Mutating a minibinder against a DsrE family protein

The target is a DsrE family protein from Vibrionaceae.

Target sequence: MKCLQKLAVLWLMLVSSFAFAQSEQLVAEIISSDSPPVGVVFEVMEWEEGTFTGILNQISHFSDTLKAKHPNIEVAVVSHGSEQFALLKENQGSQSGVHDLTQSLVSNGISVEVCATHASWYGKDASDFADHVEVVERAPMAIRAYQEKGYVLIRM

Its binding site combines exposed aromatic and other nonpolar side chains with histidines and charged groups. The binder is a helical protein of 90 residues.

Starting sequence: SISRREEESEEEKEFLLKIAKFLLKALKKIVEELDSDGSSAASIIAYKLKNLVKPLEKMLKHYEKKNGDYSLEELWDSFDEFLDIFEYVV

This is the structural model for those sequences.
């Protein structure tokens, strides 16, 4: 494939982006609805270091506001980008902020789930993750299962 | 010693790995060309594509180490995860 064709394909991939649907807008729509969904599943996929704590704080805030309006709404978190490796047992010390926020979410009945399939590419398995983390075999399948149960997917 | 279903499964595993290797090679070439361009736009695009190169490279290395000791289902699970990463990055 010629260099110009490669750049055109990349440009088309980037420009085919649509107006970004913000997580705040989706949460606000659910809060204002008289017919809320069964639950919300937050998907986290990050590649920049140091972004996971901010995302977890935002999820905690969203969960609080959702449950204040809709007390029976379910909340789950599926993390399967490079950020999920902050939740390895070996990283509890160096990533204490991520682990503390995750434990807080779990104490409030919010599962925080990571992808065993992605972890396996790096030689990690379920036992390598902290005890407070739920490990699912396949994050995409887990998300589809949530959606089939009536959860709304919110991509963080 | 293997059934026809298992033989067809092994052929599909080989085909999927060939596709993944081709994609990795193509992505690496595109990133290399963008890095050599030096413009801000090219640098942003190259950075995003490196987020595809690393996990795809790790996935392929994992299955190379396994040397066929994995099921077709396991390989498809990895493709499903990688495609989800691809859709998220793109």
């Amino acid at each position: 494939m010629k260099c110009l064709q490669k750049l055109a394909v990349l440009w088309l991939m980037l420009v085919s982006s649509f107006a970004f649907a913000q997580s705040e807008q989706l949460v606000a729509e659910i809060i204002s609805s008289d017919s809320p969904p069964v639950g919300v599943v937050f998907e986290v996929m990050e590649w920049e270091e140091g972004t996971f704590t901010g995302i977890l704080n935002q999820i905690s805030h969203f969960s609080d506001t959702l449950k204040a309006k809709h007390p029976n709404i379910e909340v789950a978190v599926v993390s399967h980008g490079s950020e999920q490796f902050a939740l390895l047992k070996e990283n509890q010390g160096s990533q204490s902020g991520v682990h503390d926020l995750t434990q807080s979410l779990v104490s409030n009945g919010i599962s925080v789930e990571v992808c065993a399939t992605h972890a396996s590419w790096y030689g990690k398995d379920a036992s390598d993750f902290a005890d407070h983390v739920e490990v699912v075999e396949r994050a995409p399948m887990a998300i589809r299962a949530y959606q089939e149960k009536g959860y709304v997917l919110i991509r963080m | 010693s293997i059934s026809r279903r298992e033989e067809e499964s092994e052929e599909e595993k080989e085909f999927l790995l060939k596709i993944a290797k081709f994609l990795l090679k193509a992505l690496k070439k595109i990133v290399e060309e963008l890095d050599s361009d030096g413009s801000s736009a090219a640098s942003i695009i190259a950075y995003k594509l490196k987020n595809l190169v690393k996990p795809l490279e790790k996935m392929l290395k994992h299955y190379e180490k396994k040397n066929g000791d994995y099921s077709l289902e396991e390989l498809w699970d990895s493709f499903d995860e990688f495609l989800d990463i691809f859709e998220y990055v793109v």

Binder helix 2 lies along target W47, S120, W121 and Y122. Helix 3 also meets both tryptophans, along with target M45, H80 and P140 and the charged E43, R138, R144 and R155. All structures and outcomes here are computed predictions, with designs judged at their interface and nothing measured. Each round mutates the current lead, initially the starting design, and is compared with it. Residues belong to the binder unless marked as the target's.

1. Y47Q/M59K/E73D is far inferior by the score and is dropped. In helix 2, M59 rests against target W121 and Y47 grazes target W47 and E48, but neither replacement keeps a steady contact. Position 73 has none before or after. The binder adopts a different pose, perhaps because a charged lysine is a poor substitute for methionine beside the indole ring.

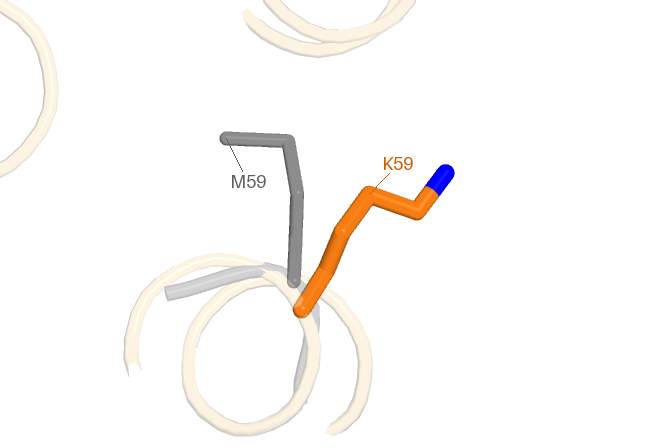
M59K with the old binder laid onto the new pose, old side chain gray and new orange; no target residue is near enough to be drawn in blue. Each close-up shows one of several predicted models, with close polar atoms joined by dashes; the discussion ignores those that don't recur across predictions.

2. The calculation strongly disfavors Y63E/E73Y/D84N, so the lead stands. N84 in helix 3 keeps the aspartate's hydrogen bond to target H80 and its contact with target P140, while removing a negative charge near target E43. E87 gains a salt bridge to target R155, and positions 63 and 73 stay off the target. These contacts do not explain the loss.

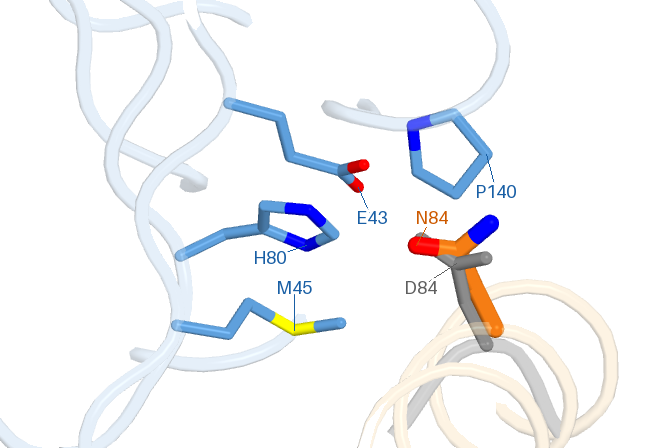
D84N with target E43, M45, H80 and P140.

3. S78F/I85F is far inferior by the score and is discarded. In the lead, S78 hydrogen-bonds to target W121, and I85 sits against target M45, W47 and W121. The mutant cannot be placed reliably, so its contacts are unknown. Two rigid rings on this face of helix 3 may be too bulky to fit.

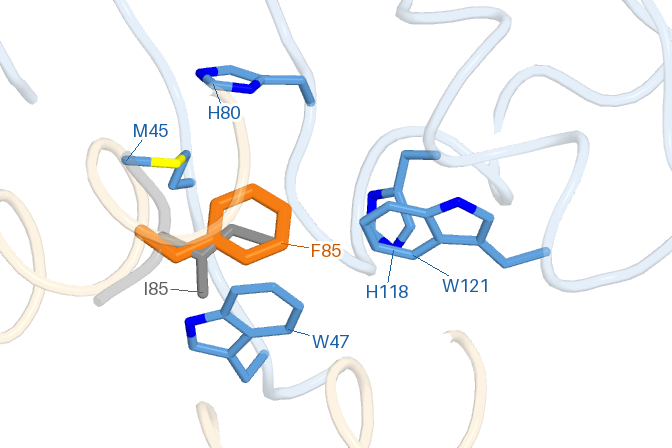
I85F with target M45, W47, H80, H118 and W121.

4. L49V/M59I is heavily disfavored by the calculation and is not kept. Position 49 makes no steady target contact either way, and I59 still reaches target W121, so no lost contact accounts for the result. Both new residues are beta-branched, which might suit helix 2 less well than leucine and methionine.

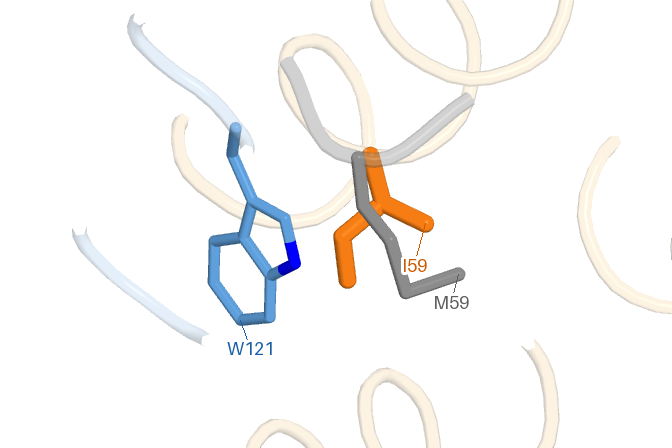
M59I with target W121.

5. I45W/H62F is about level by the score, leaving the lead in place. W45 in helix 2 reaches target L12, M13 and S16, where isoleucine had no steady contact. F62 stays against target S120 and W121 but cannot make histidine's hydrogen bond to the S120 backbone. The gain and loss may cancel, or both may be minor.

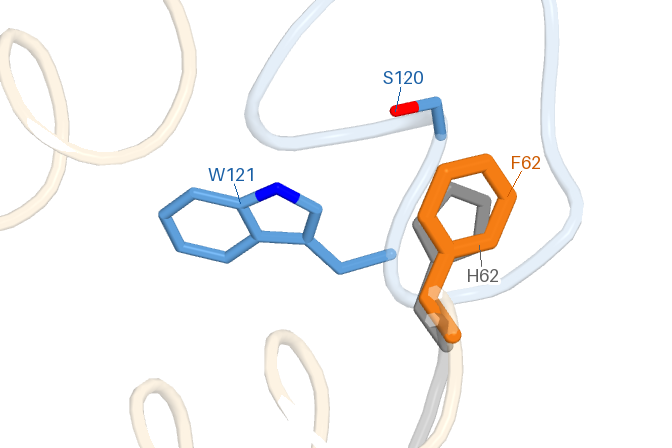
H62F with target S120 and W121.

6. By the score, E73K/E81Q is far inferior, and it is set aside. K73, at a previously idle helix 3 position, forms a salt bridge with target E137, but D77 now lies near that same negative charge. Q81 retains hydrogen bonding to target H80 and adds a bond to its backbone, while packing against target H80 and C115 fades. P55 also leaves target W121. The new polar contacts evidently do not ensure a better fit.

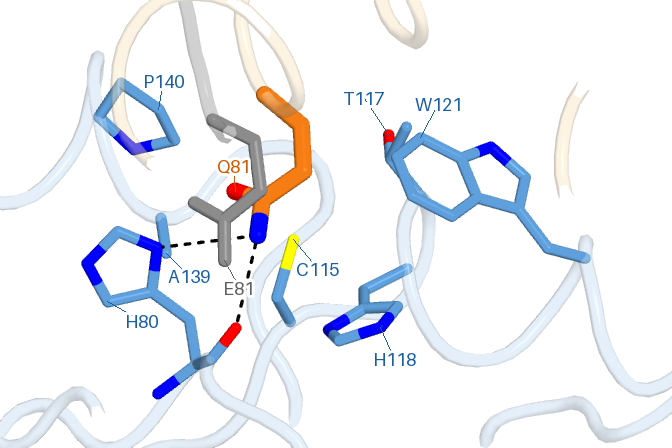
E81Q with target H80, C115, H118 and W121.

7. The calculation disfavors S78N/D80F by a wide margin, and the lead is retained. N78 preserves the hydrogen bond to target W121 and also touches target T117. F80 gives up the aspartate's salt bridge to target R144 and its contact with target P140, finding no new partner. Although E87 gains a bridge to target R155, that loss or the larger residue at 78 could be costly.

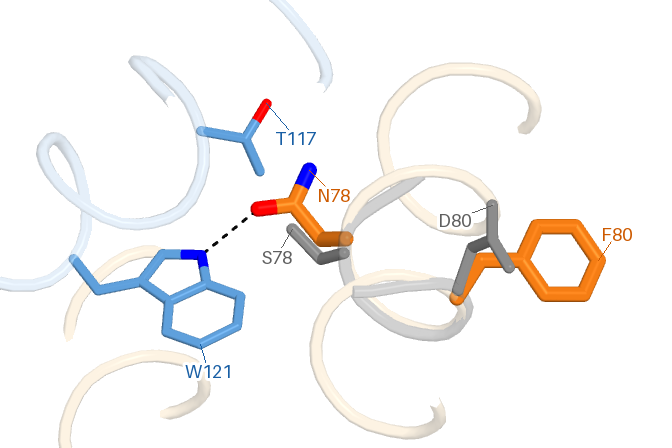
S78N/D80F with target T117 and W121, the old binder laid onto the new pose.

8. E33Y/M59F/Y63L proves far inferior by the score and goes no further. F59 contacts target W121 as methionine did, while position 33 in helix 1 and position 63 in helix 2 remain off the target. Y47 gains a hydrogen bond to target E48. The contacts offer no clear cause, though a rigid ring at 59 may fit less easily than a flexible chain.

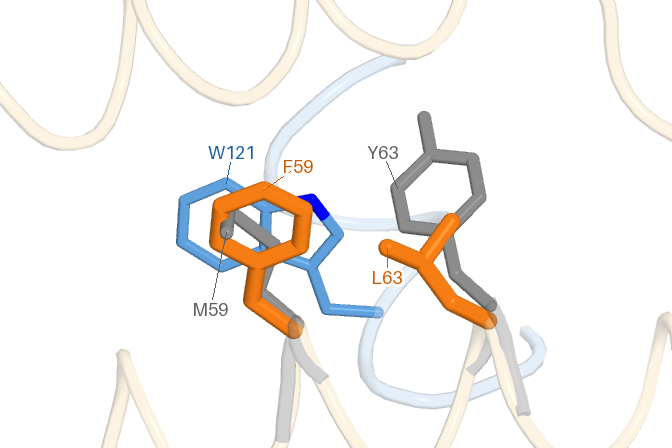
M59F/Y63L with target W121.

9. K58A/I85M is favored by the calculation and becomes the current lead. A58 in helix 2 keeps the contact with target Y122 using only a methyl group. M85 keeps isoleucine's contacts with target M45, W47 and W121 and extends to target H118, while Y47 hydrogen-bonds to target E48. Flexible methionine plausibly fills this aromatic-lined patch better, but its effect cannot be separated from that of K58A.

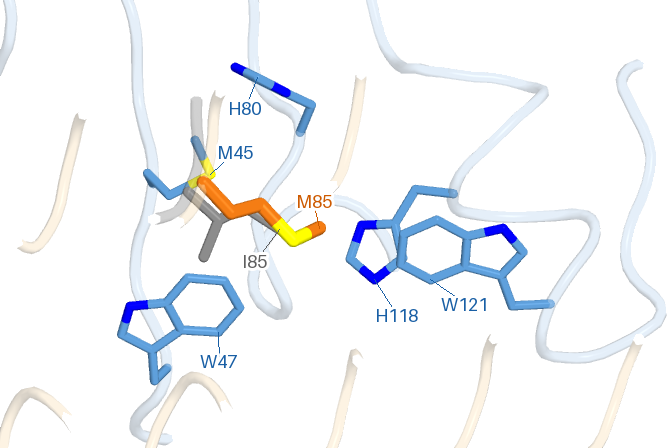
I85M with target M45, W47, H80, H118 and W121.

10. M59H/M85N/E87Y is far inferior to the new lead by the score and is dropped. H59 still meets target W121, but the shorter, polar N85 loses target H118 and W121. Y87 forfeits the glutamate's salt bridge to target R155. Packing also lapses between S78 and target W121, D80 and target P140, and V89 and target W47, suggesting that helix 3 is less well seated.

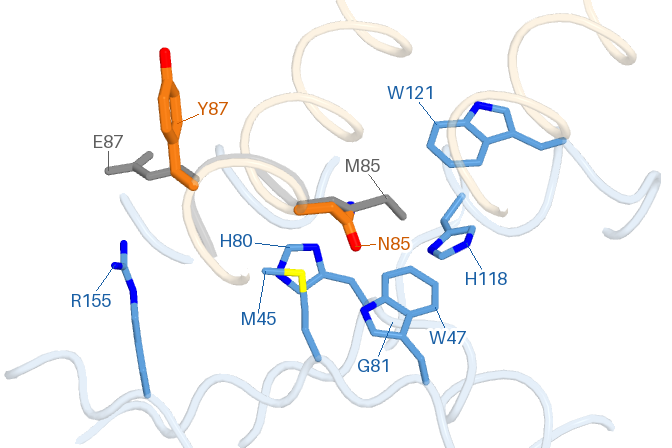
M85N/E87Y with target M45, W47, H118, W121 and R155.

11. The calculation neither favors nor disfavors A41W/Y47R/H62W, and the lead stays. Along helix 2, W41 loses alanine's contact with target M13, and R47 loses tyrosine's hydrogen bond to target E48. W62 lacks the bond to the target S120 backbone but covers target S120, W121 and G123. As in round 5, another ring seems acceptable at 62.

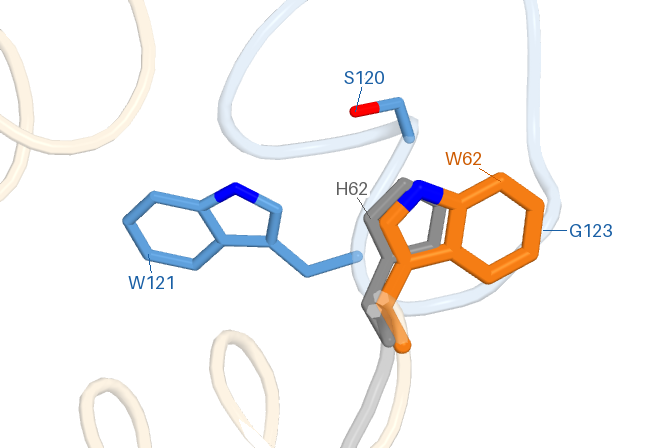
H62W with target S120, W121 and G123.

12. D37W/S78I/D84E is strongly disfavored by the calculation and is discarded. W37 in helix 1 newly touches target V9, while I78 meets target W121 without serine's hydrogen bond. E84 trades target H80 and P140 for contact with target M45 and a salt bridge to target R155, still close to the like-charged target E43. Despite gains at Y63, E74 and D77, E81 loses target C115 and H118, and D80 loses target P140. The larger side chains may displace helix 3.

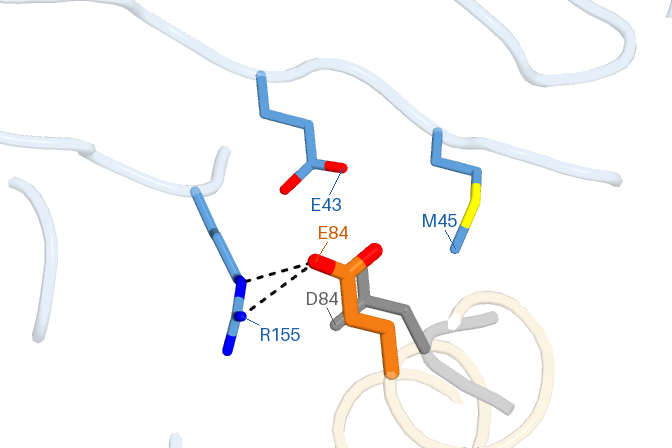
D84E with target E43, M45 and R155, the old binder laid onto the new pose.

13. M59A/Y63K is inferior by the score and is not adopted. A59 still touches target W121, and K63 loses the tyrosine's slight contact with that ring. Alanine offers much less nonpolar surface than methionine, so thinner coverage of the tryptophan is a plausible cause.

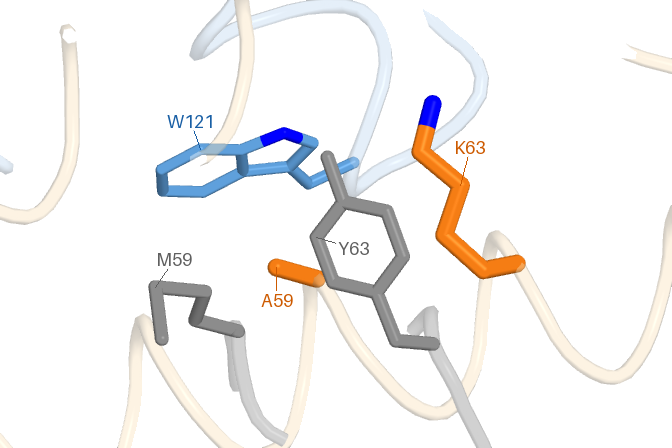
M59A/Y63K with target W121.

14. N51Q/L52I/D84S roughly ties by the score, so the lead holds. In helix 2, Q51 lies against target W47 as asparagine did, and position 52 has no steady contact either way. S84 keeps target P140 and sheds both the hydrogen bond to target H80 and the negative charge near target E43, possibly an even trade.

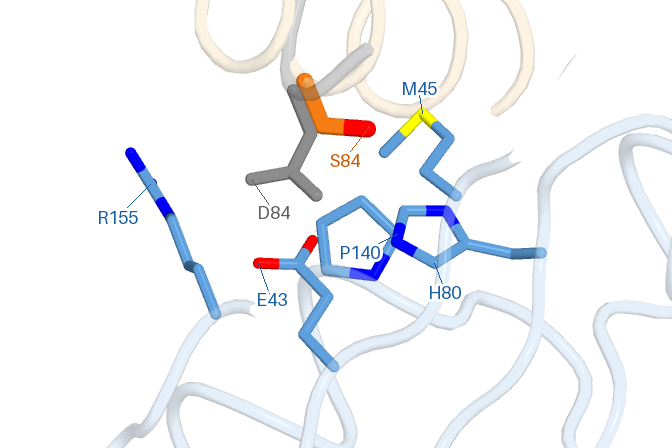
D84S with target E43, M45, H80, P140 and R155.

15. Y47H/D80K/Y88I makes little difference by the score and is not carried forward. H47 keeps the hydrogen bond to target E48. K80 loses salt bridges to target R138 and R144 and only brushes target P140. Near the end of helix 3, I88 retains target M45 but loses tyrosine's packing against target E43 and R155 and its bonds to the target E43 and M156 backbone. The contacts do not explain why so much loss costs so little.

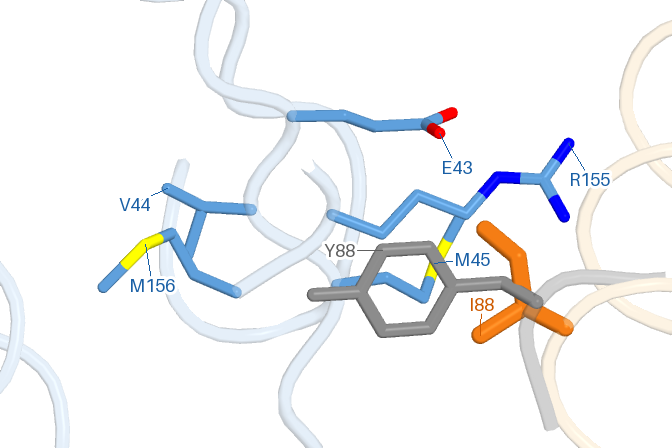
Y88I with target E43, M45, R155 and M156.

16. The calculation disfavors P55A/E81Q/V90L, and the lead is unchanged. P55 in helix 2 nestles against target W47 and W121, whereas A55 only skims target W121 and Y122. Q81 keeps the glutamate's contacts and adds a bond to the target H80 backbone. The terminal L90 remains marginal, near target L12 and V15, and L52 replaces V89 against target W47. Losing the proline ring's fit is a possible cause.

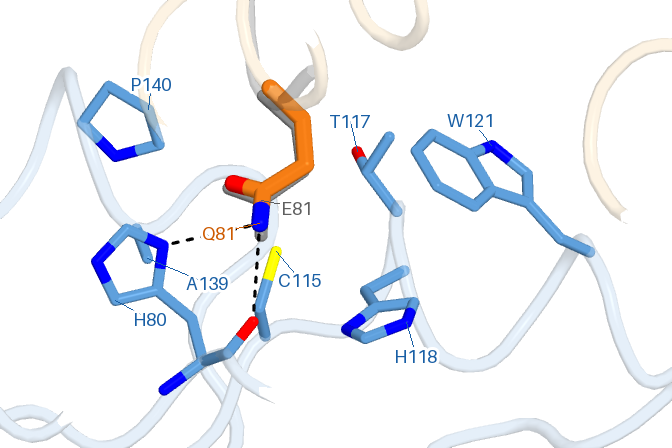
E81Q with target H80, C115, H118 and W121.

17. S43L/E81Q/D84S is superior by the score and takes over as the current lead. Position 43 in helix 2 stays off the target. Q81 hydrogen-bonds to both the side chain and backbone of target H80 and rests against target H118 and W121, though no longer target C115. S84 only grazes the surface, losing the aspartate's bond to target H80 and its repulsion with target E43. L52 gains target W47, while Y47 releases target E48. Removing both acids near target H80 may help, but neither substitution brought a gain in its earlier combinations, and S43L could contribute.

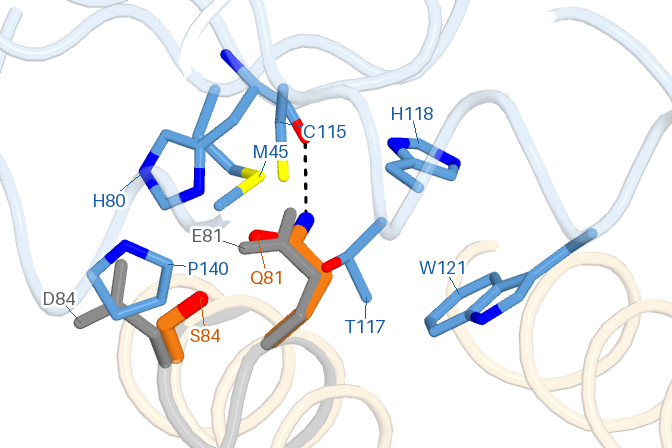
E81Q/D84S with target M45, H80, H118, W121 and P140.

18. With I30L/Y88Q, the calculation shows no clear preference, and the lead is kept. Position 30 in helix 1 remains away from the target. Q88 keeps target M45 and reaches target W47, but loses tyrosine's contacts with target E43 and R155, including the backbone hydrogen bond. As in round 15, the aromatic ring appears replaceable.

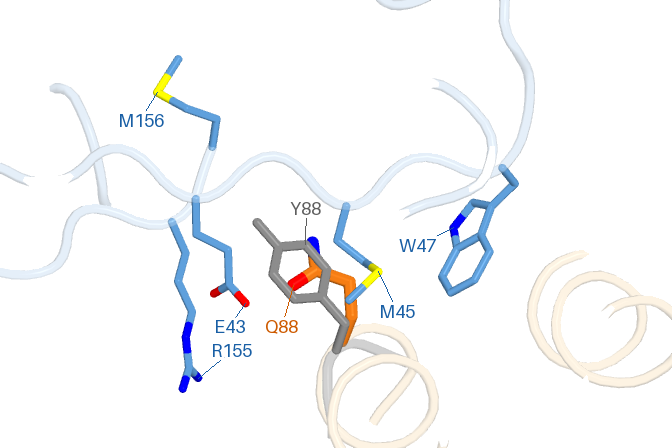
Y88Q with target E43, M45, W47, R155 and M156.

The best design overall comes from round 17 and carries S43L/K58A/E81Q/D84S/I85M. It is superior to the start by the score, and its interface is predicted with confidence.

Final sequence: SISRREEESEEEKEFLLKIAKFLLKALKKIVEELDSDGSSAALIIAYKLKNLVKPLEAMLKHYEKKNGDYSLEELWDSFDQFLSMFEYVV

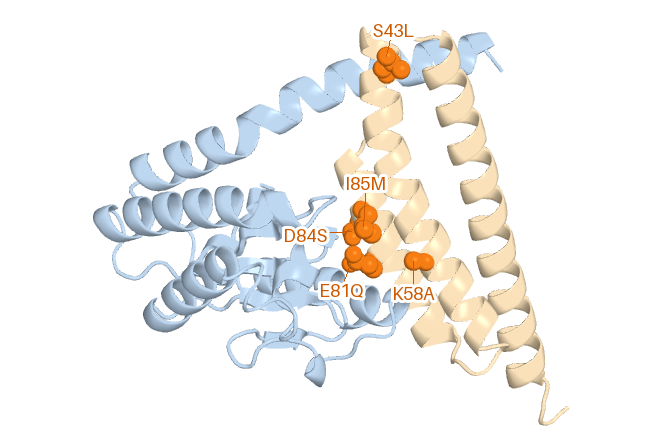
The final complex, target pale blue and binder pale orange, with side chains that differ from the start as orange spheres.

The predictions favor a binder that closely surrounds target W121 and W47, though no mutation is tested alone. That means flexible, nonpolar methionines at 59 and 85, proline at 55, and a small hydrogen-bonding serine at 78. Every design that replaces M59 or P55, enlarges S78, or puts phenylalanine or asparagine at 85 fares worse, so these are the changes to avoid. Alanine suffices at 58 beside target Y122, and histidine or a larger aromatic ring serves at 62.

Near target H80 and E43, the favored combination is neutral: glutamine at 81 for hydrogen bonding and a small serine at 84. Designs with asparagine or glutamate at 84 are disfavored. Around the rim, E73 and D77 pair with target R138, D80 with target R144, and E87 with target R155, although the bridge from D80 appears dispensable and position 88 tolerates quite different side chains. The predictions give little reward to extra salt bridges or peripheral tryptophans, and favor preserving the fit around the target's own aromatic rings.